Designing a minibinder for a bacterial SRPBCC family protein

A phenylalanine on a helix, about one turn from an arginine, marks this site on the target, a bacterial SRPBCC family protein. Every structure and binding outcome described here is computed, not measured.

Target: MATIHFNQITMSTPEHFVAALTDFGPGHSEVFGNSADSYLKVHDQGVDWADVTEGSRGIWERLDYCWLDPNRIVVRTIDSNVWGGHSGHAYTFTRRPEGMTEIDYVVVREGRNVKGRVLALILGTVGKGFLRRAFENAVRAIEARHDDTSSLRHADGHDGVGQGTTSGLKS

Starting binder: DEDDEEEEALLAFAEALGKDDDALDRFLDAVDEDAESEEIRREIREFFRRMYAYYEANGGKFTVDDFWDFFLD

This is the structural model for those sequences.
């Protein structure tokens, strides 16, 4: 079992991050997926919860999202081909002076089989840098969305924009 | 460069643990919170050994994408 913590400061608000992380529309996998074969399926959702399946690179999870607390998103792995037990992740947003937001991100990976155990060992040790970069890239993508909402439209062609490595949510 | 550092770390990890079963066993004893059966340890050793063999076959190059291609096989 591996438990991995990241912390980052952002200029965006907790509300903007919650809105982006819980928007399961067409762009979600582009922001949070980690390969060209990333996918998302929404089984059901409400005002502050969602039941989805996400996958990429041959690894899939059924996830229970909950954001009853407006400053916290909890994502639990209900089922997976490699993750079991207490697997999941959580975001906690803390408002700071000058309009800054502190993000605490926690990932728990418990392998249900040999592949999952090996991957958890790697992610908990030498793979932390990969997860940190995926998290930072997701934060930057969300920040860019925030800047776009009111006054500046990105000239974004699907052909011309690399959709880069996205979320560490699926690590 | 951050990508290069992570690839170097992953390569060093594969080399250190894929070439030397005693090193892998010491690593598992140090970091693995669960007691692993000998059968499970053997499977983990084989996984790391195959990973190192993949690295050698690709001319000593092992990118993040190479890792995922290997892992999913």
């Amino acid at each position: 079992m591996a438990t991995i913590h990241f912390n980052q400061i952002t200029m965006s608000t907790p509300e903007h991050f919650v809105a982006a992380l819980t928007d399961f529309g067409p762009g979600h996998s582009e922001v949070f997926g980690n390969s060209a074969d990333s996918y998302l399926k929404v089984h059901d959702q409400g005002v502050d919860w969602a039941d989805v399946t996400e996958g990429s690179r041959g690894i899939w999870e059924r996830l229970d999202y909950c954001w009853l607390d407006p400053n916290r998103i909890v994502v639990r792995t209900i089922d997976s081909n490699v993750w079991g037990g207490h697997s999941g992740h959580a975001y906690t947003f803390t408002r700071r002076p000058e309009g800054m937001t502190e993000i605490d991100y926690v990932v728990v990976r418990e392998g249900r089989n040999v592949k999952g155990r090996v991957l958890a060992l790697i992610l908990g040790t030498v793979g932390k840098g990969f997860l940190r970069r995926a998290f930072e890239n997701a934060v930057r993508a969300i920040e860019a969305r925030h800047d776009d909402t009111s006054s500046l439209r990105h000239a974004d062609g699907h052909d011309g924009v690399g959709q880069g490595t996205t979320s560490g949510l699926k690590s | 460069d951050e990508d290069d550092e992570e690839e170097e770390a992953l390569l060093a990890f594969a080399e250190a643990l894929g070439k030397d079963d005693d090193a892998l066993d010491r690593f598992l004893d140090a970091v693995d919170e669960d007691a692993e059966s000998e059968e499970i340890r053997r499977e983990i050793r084989e996984f790391f050994r195959r990973m190192y063999a993949y690295y050698e076959a690709n001319g000593g190059k092992f990118t993040v994408d190479d890792f995922w291609d290997f892992f999913l096989d």

That pair, Phe130 and Arg133, follows a largely nonpolar stretch of the target from Val114 to Val126, and a loop bearing Arg57 also meets the four-helix binder. Each step makes swaps in the parent, the best binder so far, and is compared with it.

Step 1. Is the binder worse after Phe67Tyr/Leu72Ile?

Prediction: Yes, it binds worse, and the parent stays. Binder Phe67 lies against target Leu119 and Ile122, and binder Leu72 against target Arg57 and Gly58. A hydroxyl may suit the first, oily spot poorly, but the variant has no reliable pose to confirm this.

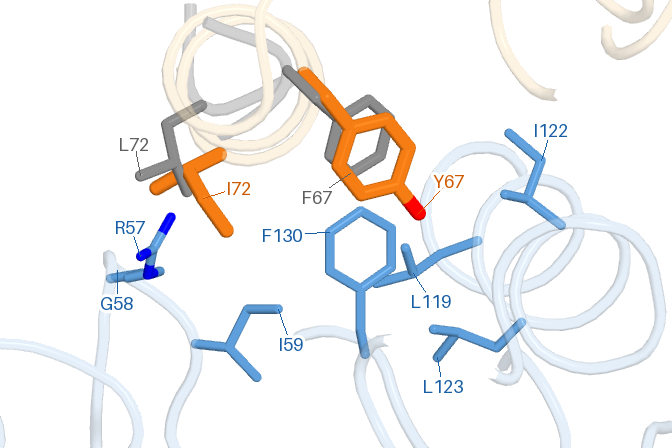
Phe67Tyr and Leu72Ile near target Arg57, Gly58, Leu119 and Ile122, with old side chains gray, new ones orange and target residues blue. These views use one predicted model apiece and draw its polar contacts as dashes; the text follows the consensus of the predictions, so the two can differ.

Step 2. Which way does affinity move with Phe13Ile/Asp34Glu/Glu36Asn?

Prediction: Sharply downward, so the parent stays. The swaps remove a ring covering target Ile122 and Val126, lengthen a side chain grazing target Arg117, and neutralize that arginine's salt-bridge partner, binder Glu36. Either the ring or the charge could matter, but the new pose is too uncertain to tell.

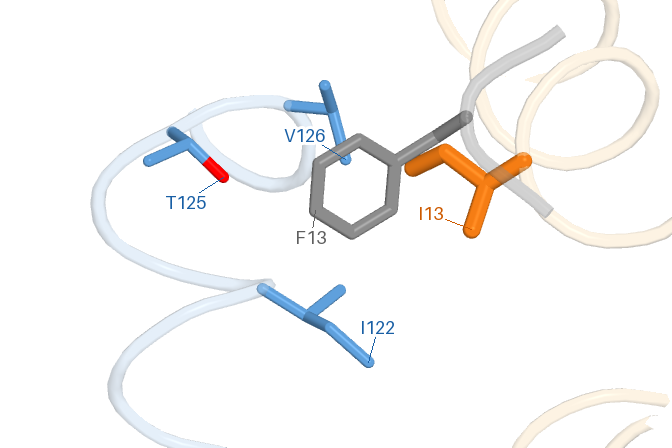
Phe13Ile beside target Ile122, Thr125 and Val126.

Step 3. Does Glu7Leu/Ala14Met/Trp68Phe enhance binding?

Prediction: Yes, and this becomes the parent. Binder Phe68 keeps tryptophan's contacts with target Arg57 and Ile59 but not Leu119. On the first helix, Leu7 brushes target Phe130, Met14 finds no steady partner, and Leu10 now reaches target Ile122. Extra nonpolar contact may help, though no swap is isolated.

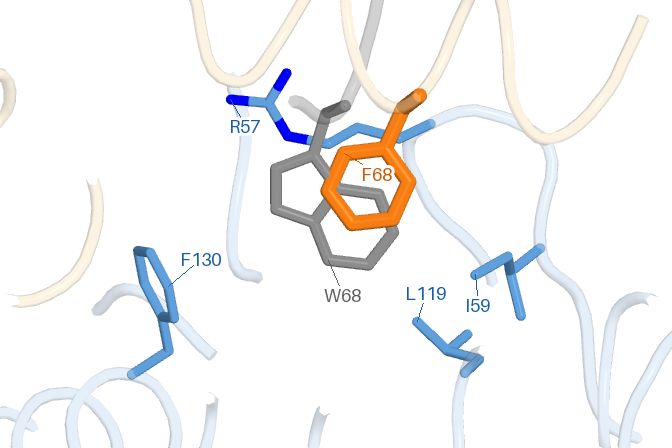
Trp68Phe among target Arg57, Ile59 and Leu119.

Step 4. Does the binder fare worse with Glu6Asp/Asp73Gln?

Prediction: No, it binds better, and both swaps carry forward. The shorter Asp6 still touches target Gly129 and Phe130 and pairs with Arg133. At the binder's tail, a glancing contact with target Lys115 becomes a backbone hydrogen bond, a possible source of the gain.

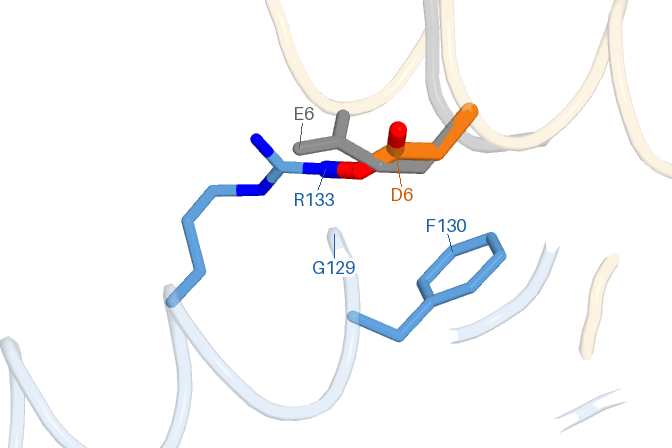
Glu6Asp beside target Gly129, Phe130 and Arg133.

Step 5. Where does affinity go with Asp6Phe/Glu43Leu/Ile44Phe?

Prediction: Far downward, leaving the parent in place. Binder Leu43 still meets target Val114, Phe44 spreads over target Val118, Leu121 and Ile122, and Phe6 meets target Val126, Gly127 and Phe130. However, binder positions 3 and 6 both lose their salt bridges to target Arg133, which added nonpolar contact apparently cannot offset.

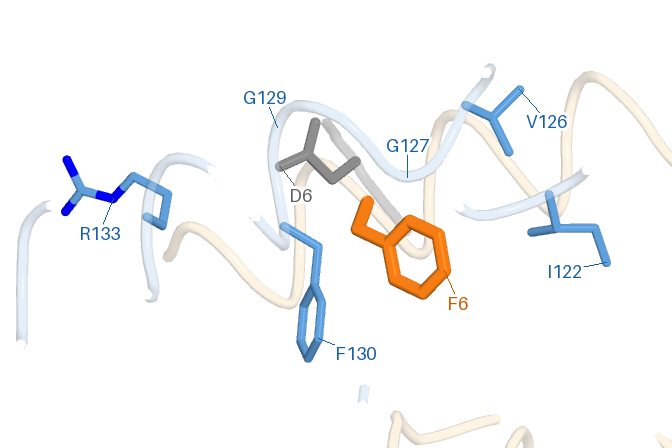
Asp6Phe near target Val126, Gly127, Phe130 and Arg133.

Step 6. Does Asp6Glu/Leu10Ala/Ile40Glu strengthen binding?

Prediction: No, it weakens binding and is dropped. Binder Glu6 keeps the bridge to target Arg133 but leaves Phe130. The small Ala10 touches target Val126 instead of Ile122, and Glu40 gives up isoleucine's contact with target Arg117 without forming a salt bridge. Thinner packing may be the cost.

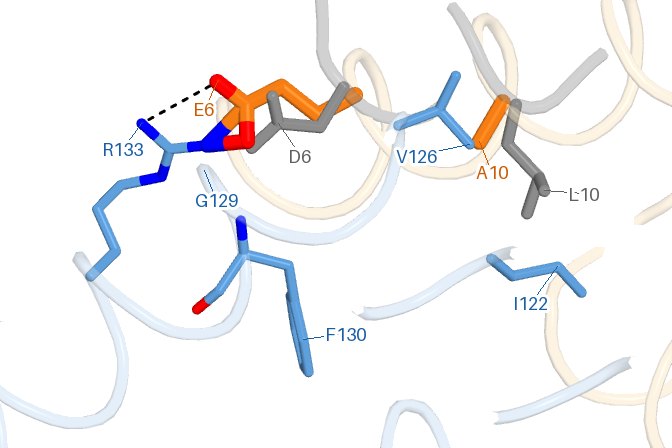
Asp6Glu and Leu10Ala near target Ile122, Val126, Phe130 and Arg133.

Step 7. Is binding poorer after Asp3Leu/Leu10Ile/Phe27Tyr?

Prediction: Yes, much poorer, so the parent stays. Binder Leu3 trades a salt bridge with target Arg133 for contact with Phe130. Ile10 extends from target Ile122 to Val126 and Gly127, while Tyr27 adds hydrogen bonds to target Thr125 and the Leu121 backbone. These gains may not repay the lost charge pair and looser packing at binder Val64 and Phe67.

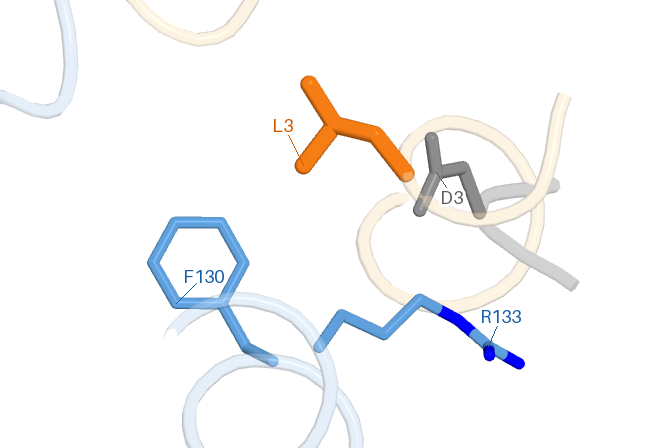
Asp3Leu beside target Phe130 and Arg133.

Step 8. Which way does affinity shift with Asp3Leu/Phe27Trp?

Prediction: Downward, and the parent holds. Binder Trp27 covers target Leu121 and Thr125 as phenylalanine does. Leu3 rests on target Phe130 and Arg133 but cannot form a salt bridge. Both variants carrying Asp3Leu lose ground, suggesting that this acid matters.

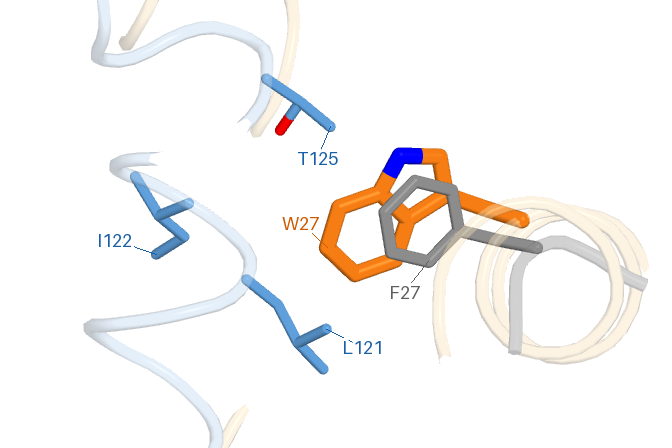
Phe27Trp against target Leu121, Ile122 and Thr125.

Step 9. Does Glu2Met/Asp6Asn/Phe47Tyr improve binding?

Prediction: No, it reduces binding and is set aside. Binder Tyr47 keeps the same partners, target Val114, Lys115 and Val118. Met2 and Asn6 give up their salt bridges to target Arg133, and a new hydrogen bond from Asn6 to the target Gly129 backbone seems a poor substitute.

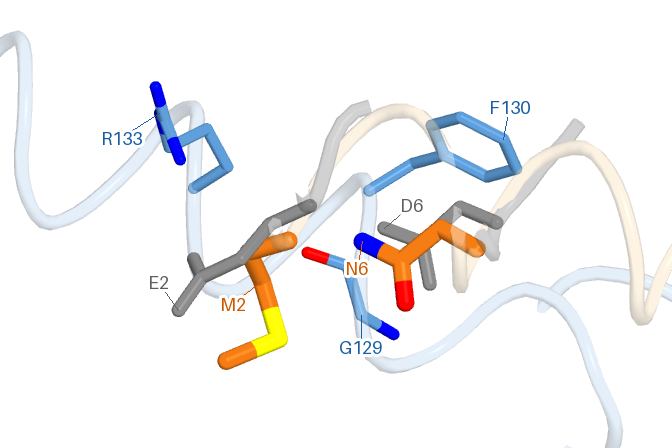
Glu2Met and Asp6Asn near target Gly129, Phe130 and Arg133.

Step 10. Is the binder weaker with Val64Arg/Asp65Tyr?

Prediction: Yes, far weaker, so the parent remains. Binder Val64 touches target Phe130, whereas Arg64 finds no lasting partner. Tyr65 meets target Asn34 and Ser35, abandoning aspartate's salt bridge to Arg57. Losing an acid and adding a base probably suits this arginine-bearing surface badly.

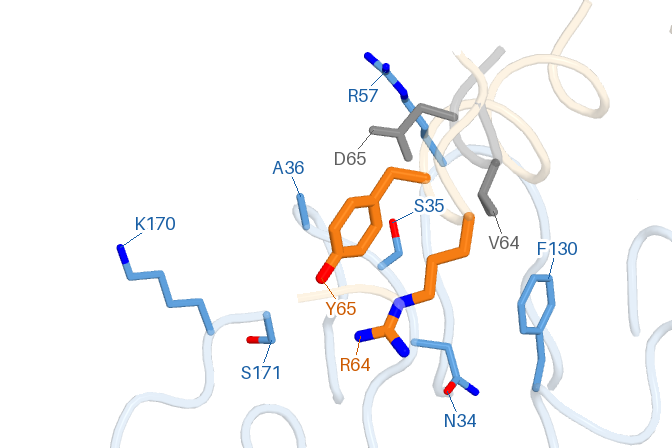
Val64Arg and Asp65Tyr near target Asn34, Ser35, Arg57 and Phe130.

Step 11. How does affinity move with Leu10Ile/Phe27Trp/Asp32Ala?

Prediction: Upward, giving a new parent. Binder Ile10 moves from target Ile122 to Val126 and Gly127, while Trp27 and Met14 take up Ile122. Ala32 touches target Leu121, where aspartate had no steady contact. Better nonpolar coverage may outweigh binder Glu2 letting go of target Arg133. Ile10 and Trp27 each lost earlier alongside Asp3Leu, showing how companion swaps can color a verdict.

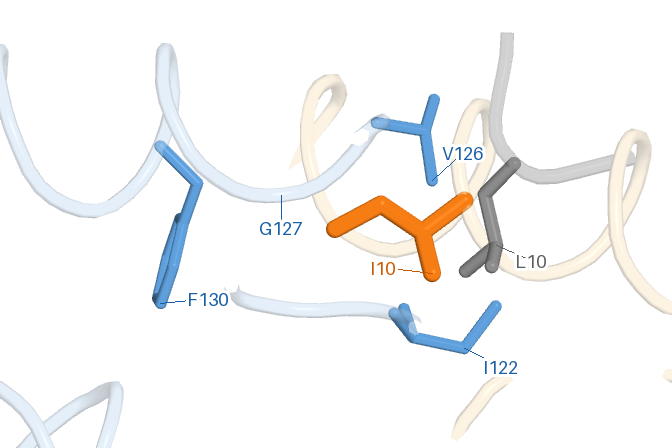
Leu10Ile among target Ile122, Val126, Gly127 and Phe130.

Step 12. Does Asp6Glu/Leu28Ile/Phe68Glu enhance binding?

Prediction: No, it greatly reduces binding and is discarded. The pose shifts, with binder Glu6 pairing with target Arg132 instead of Arg133, and Ile28 losing a faint contact with target Leu121. Glu68 hydrogen-bonds to target Ser56 but leaves Arg57 and Ile59. Losing that ring may unsettle the fit, since packing on target Val118 and Ile122 also thins.

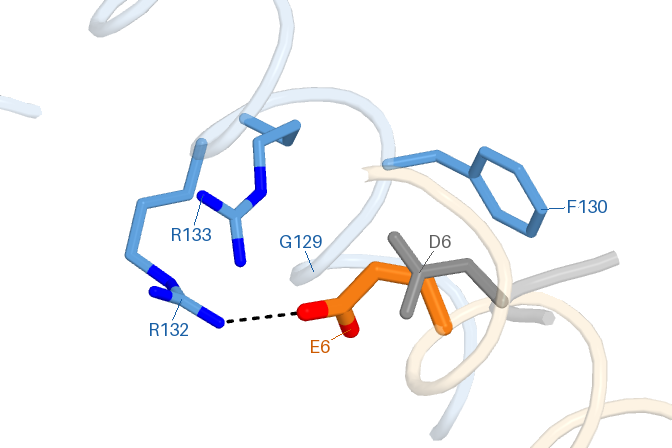
Asp6Glu near target Phe130, Arg132 and Arg133.

Step 13. Is the binder worse after Glu43Asp/Phe71Trp?

Prediction: Yes, it binds worse, and the parent stays. Binder Asp43 keeps target Val114 but loses the salt bridge to Arg117, perhaps for lack of reach. The bulkier Trp71 retains target Ile59, Lys115 and Leu119 but loses Val82, and binder Gln73 drops its hydrogen bond to target Lys115.

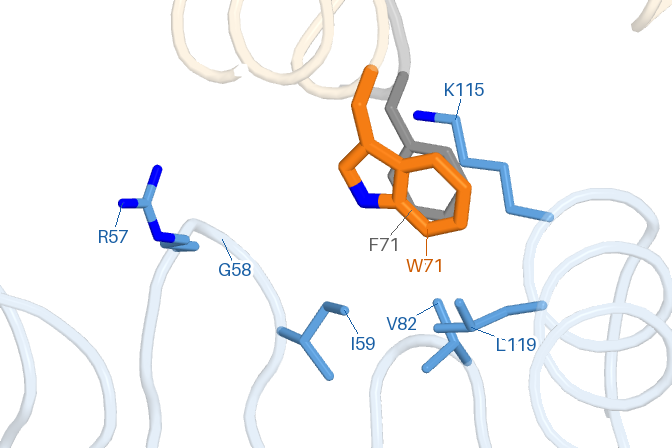
Phe71Trp among target Ile59, Val82, Lys115 and Leu119.

Step 14. Which direction does affinity take with Leu7Met/Phe48Tyr?

Prediction: Steeply downward, so neither swap is kept. Binder Met7 meets target Phe130 as leucine does, but Tyr48 loses phenylalanine's hold on target Val118, and binder Phe13 and Met14 leave target Ile122. The added hydroxyl may disturb this nonpolar patch.

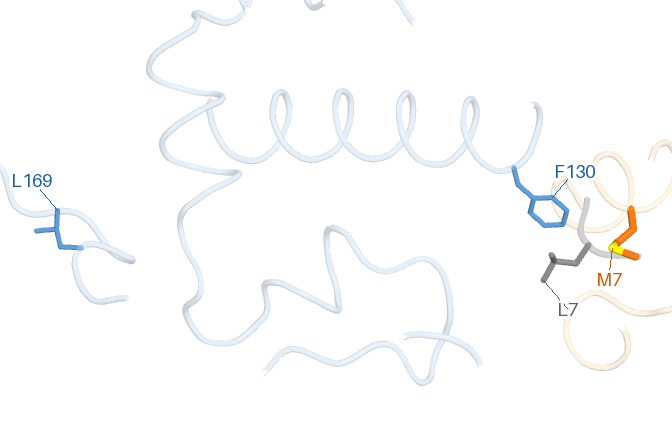
Leu7Met beside target Phe130.

Step 15. Does Ala23Leu/Leu72Asn strengthen binding?

Prediction: Yes, and both swaps are kept. Binder position 23 has no steady target contact before or after. Asn72 replaces leucine's contact with target Gly58 by a hydrogen bond to the Arg57 backbone, plausibly a better match for a loop's polar groups.

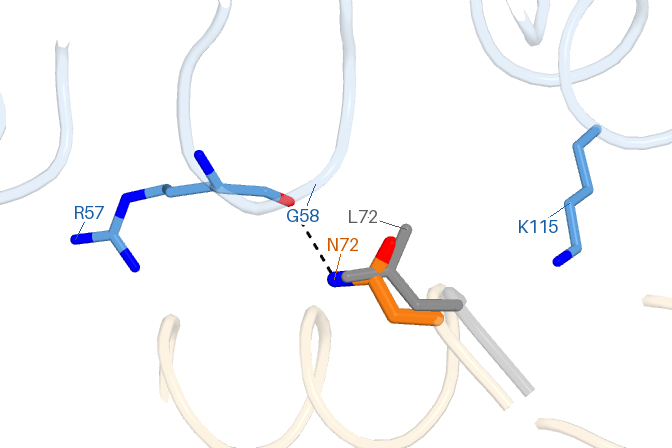
Leu72Asn near target Arg57, Gly58 and Lys115.

This variant is the best overall, with a confidently modelled interface and far better predicted binding than the start. It combines steps 3, 4, 11 and 15.

Final binder: DEDDEDLEAILAFMEALGKDDDLLDRWLDAVAEDAESEEIRREIREFFRRMYAYYEANGGKFTVDDFFDFFNQ

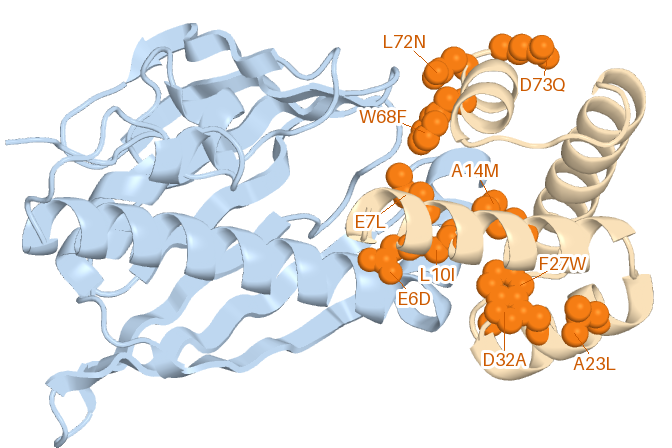
The final complex, with the target pale blue, the binder pale orange and side chains that differ from the start as orange spheres.

The predictions favor a nonpolar center with acids at its edges, though grouped swaps leave individual credit uncertain. Binder Leu7, Ile10, Phe13, Met14, Trp27 and Val31 cover the target from Leu121 to Phe130, while binder Ile44, Phe47 and Phe48 cover target Val118. Phenylalanines at binder positions 68 and 71 suit the region around target Arg57, Ile59 and Leu119, with Asn72 bonding to the loop backbone.

Among the acids, the favored pairings are binder Asp6 with target Arg133, Glu43 with Arg117, and Asp65 with Arg57, and binder Asp3 also seems worth keeping. The predictions argue against trading these acids for neutral side chains, putting charges at binder positions 40, 64 or 68, and replacing interface phenylalanines with tyrosine.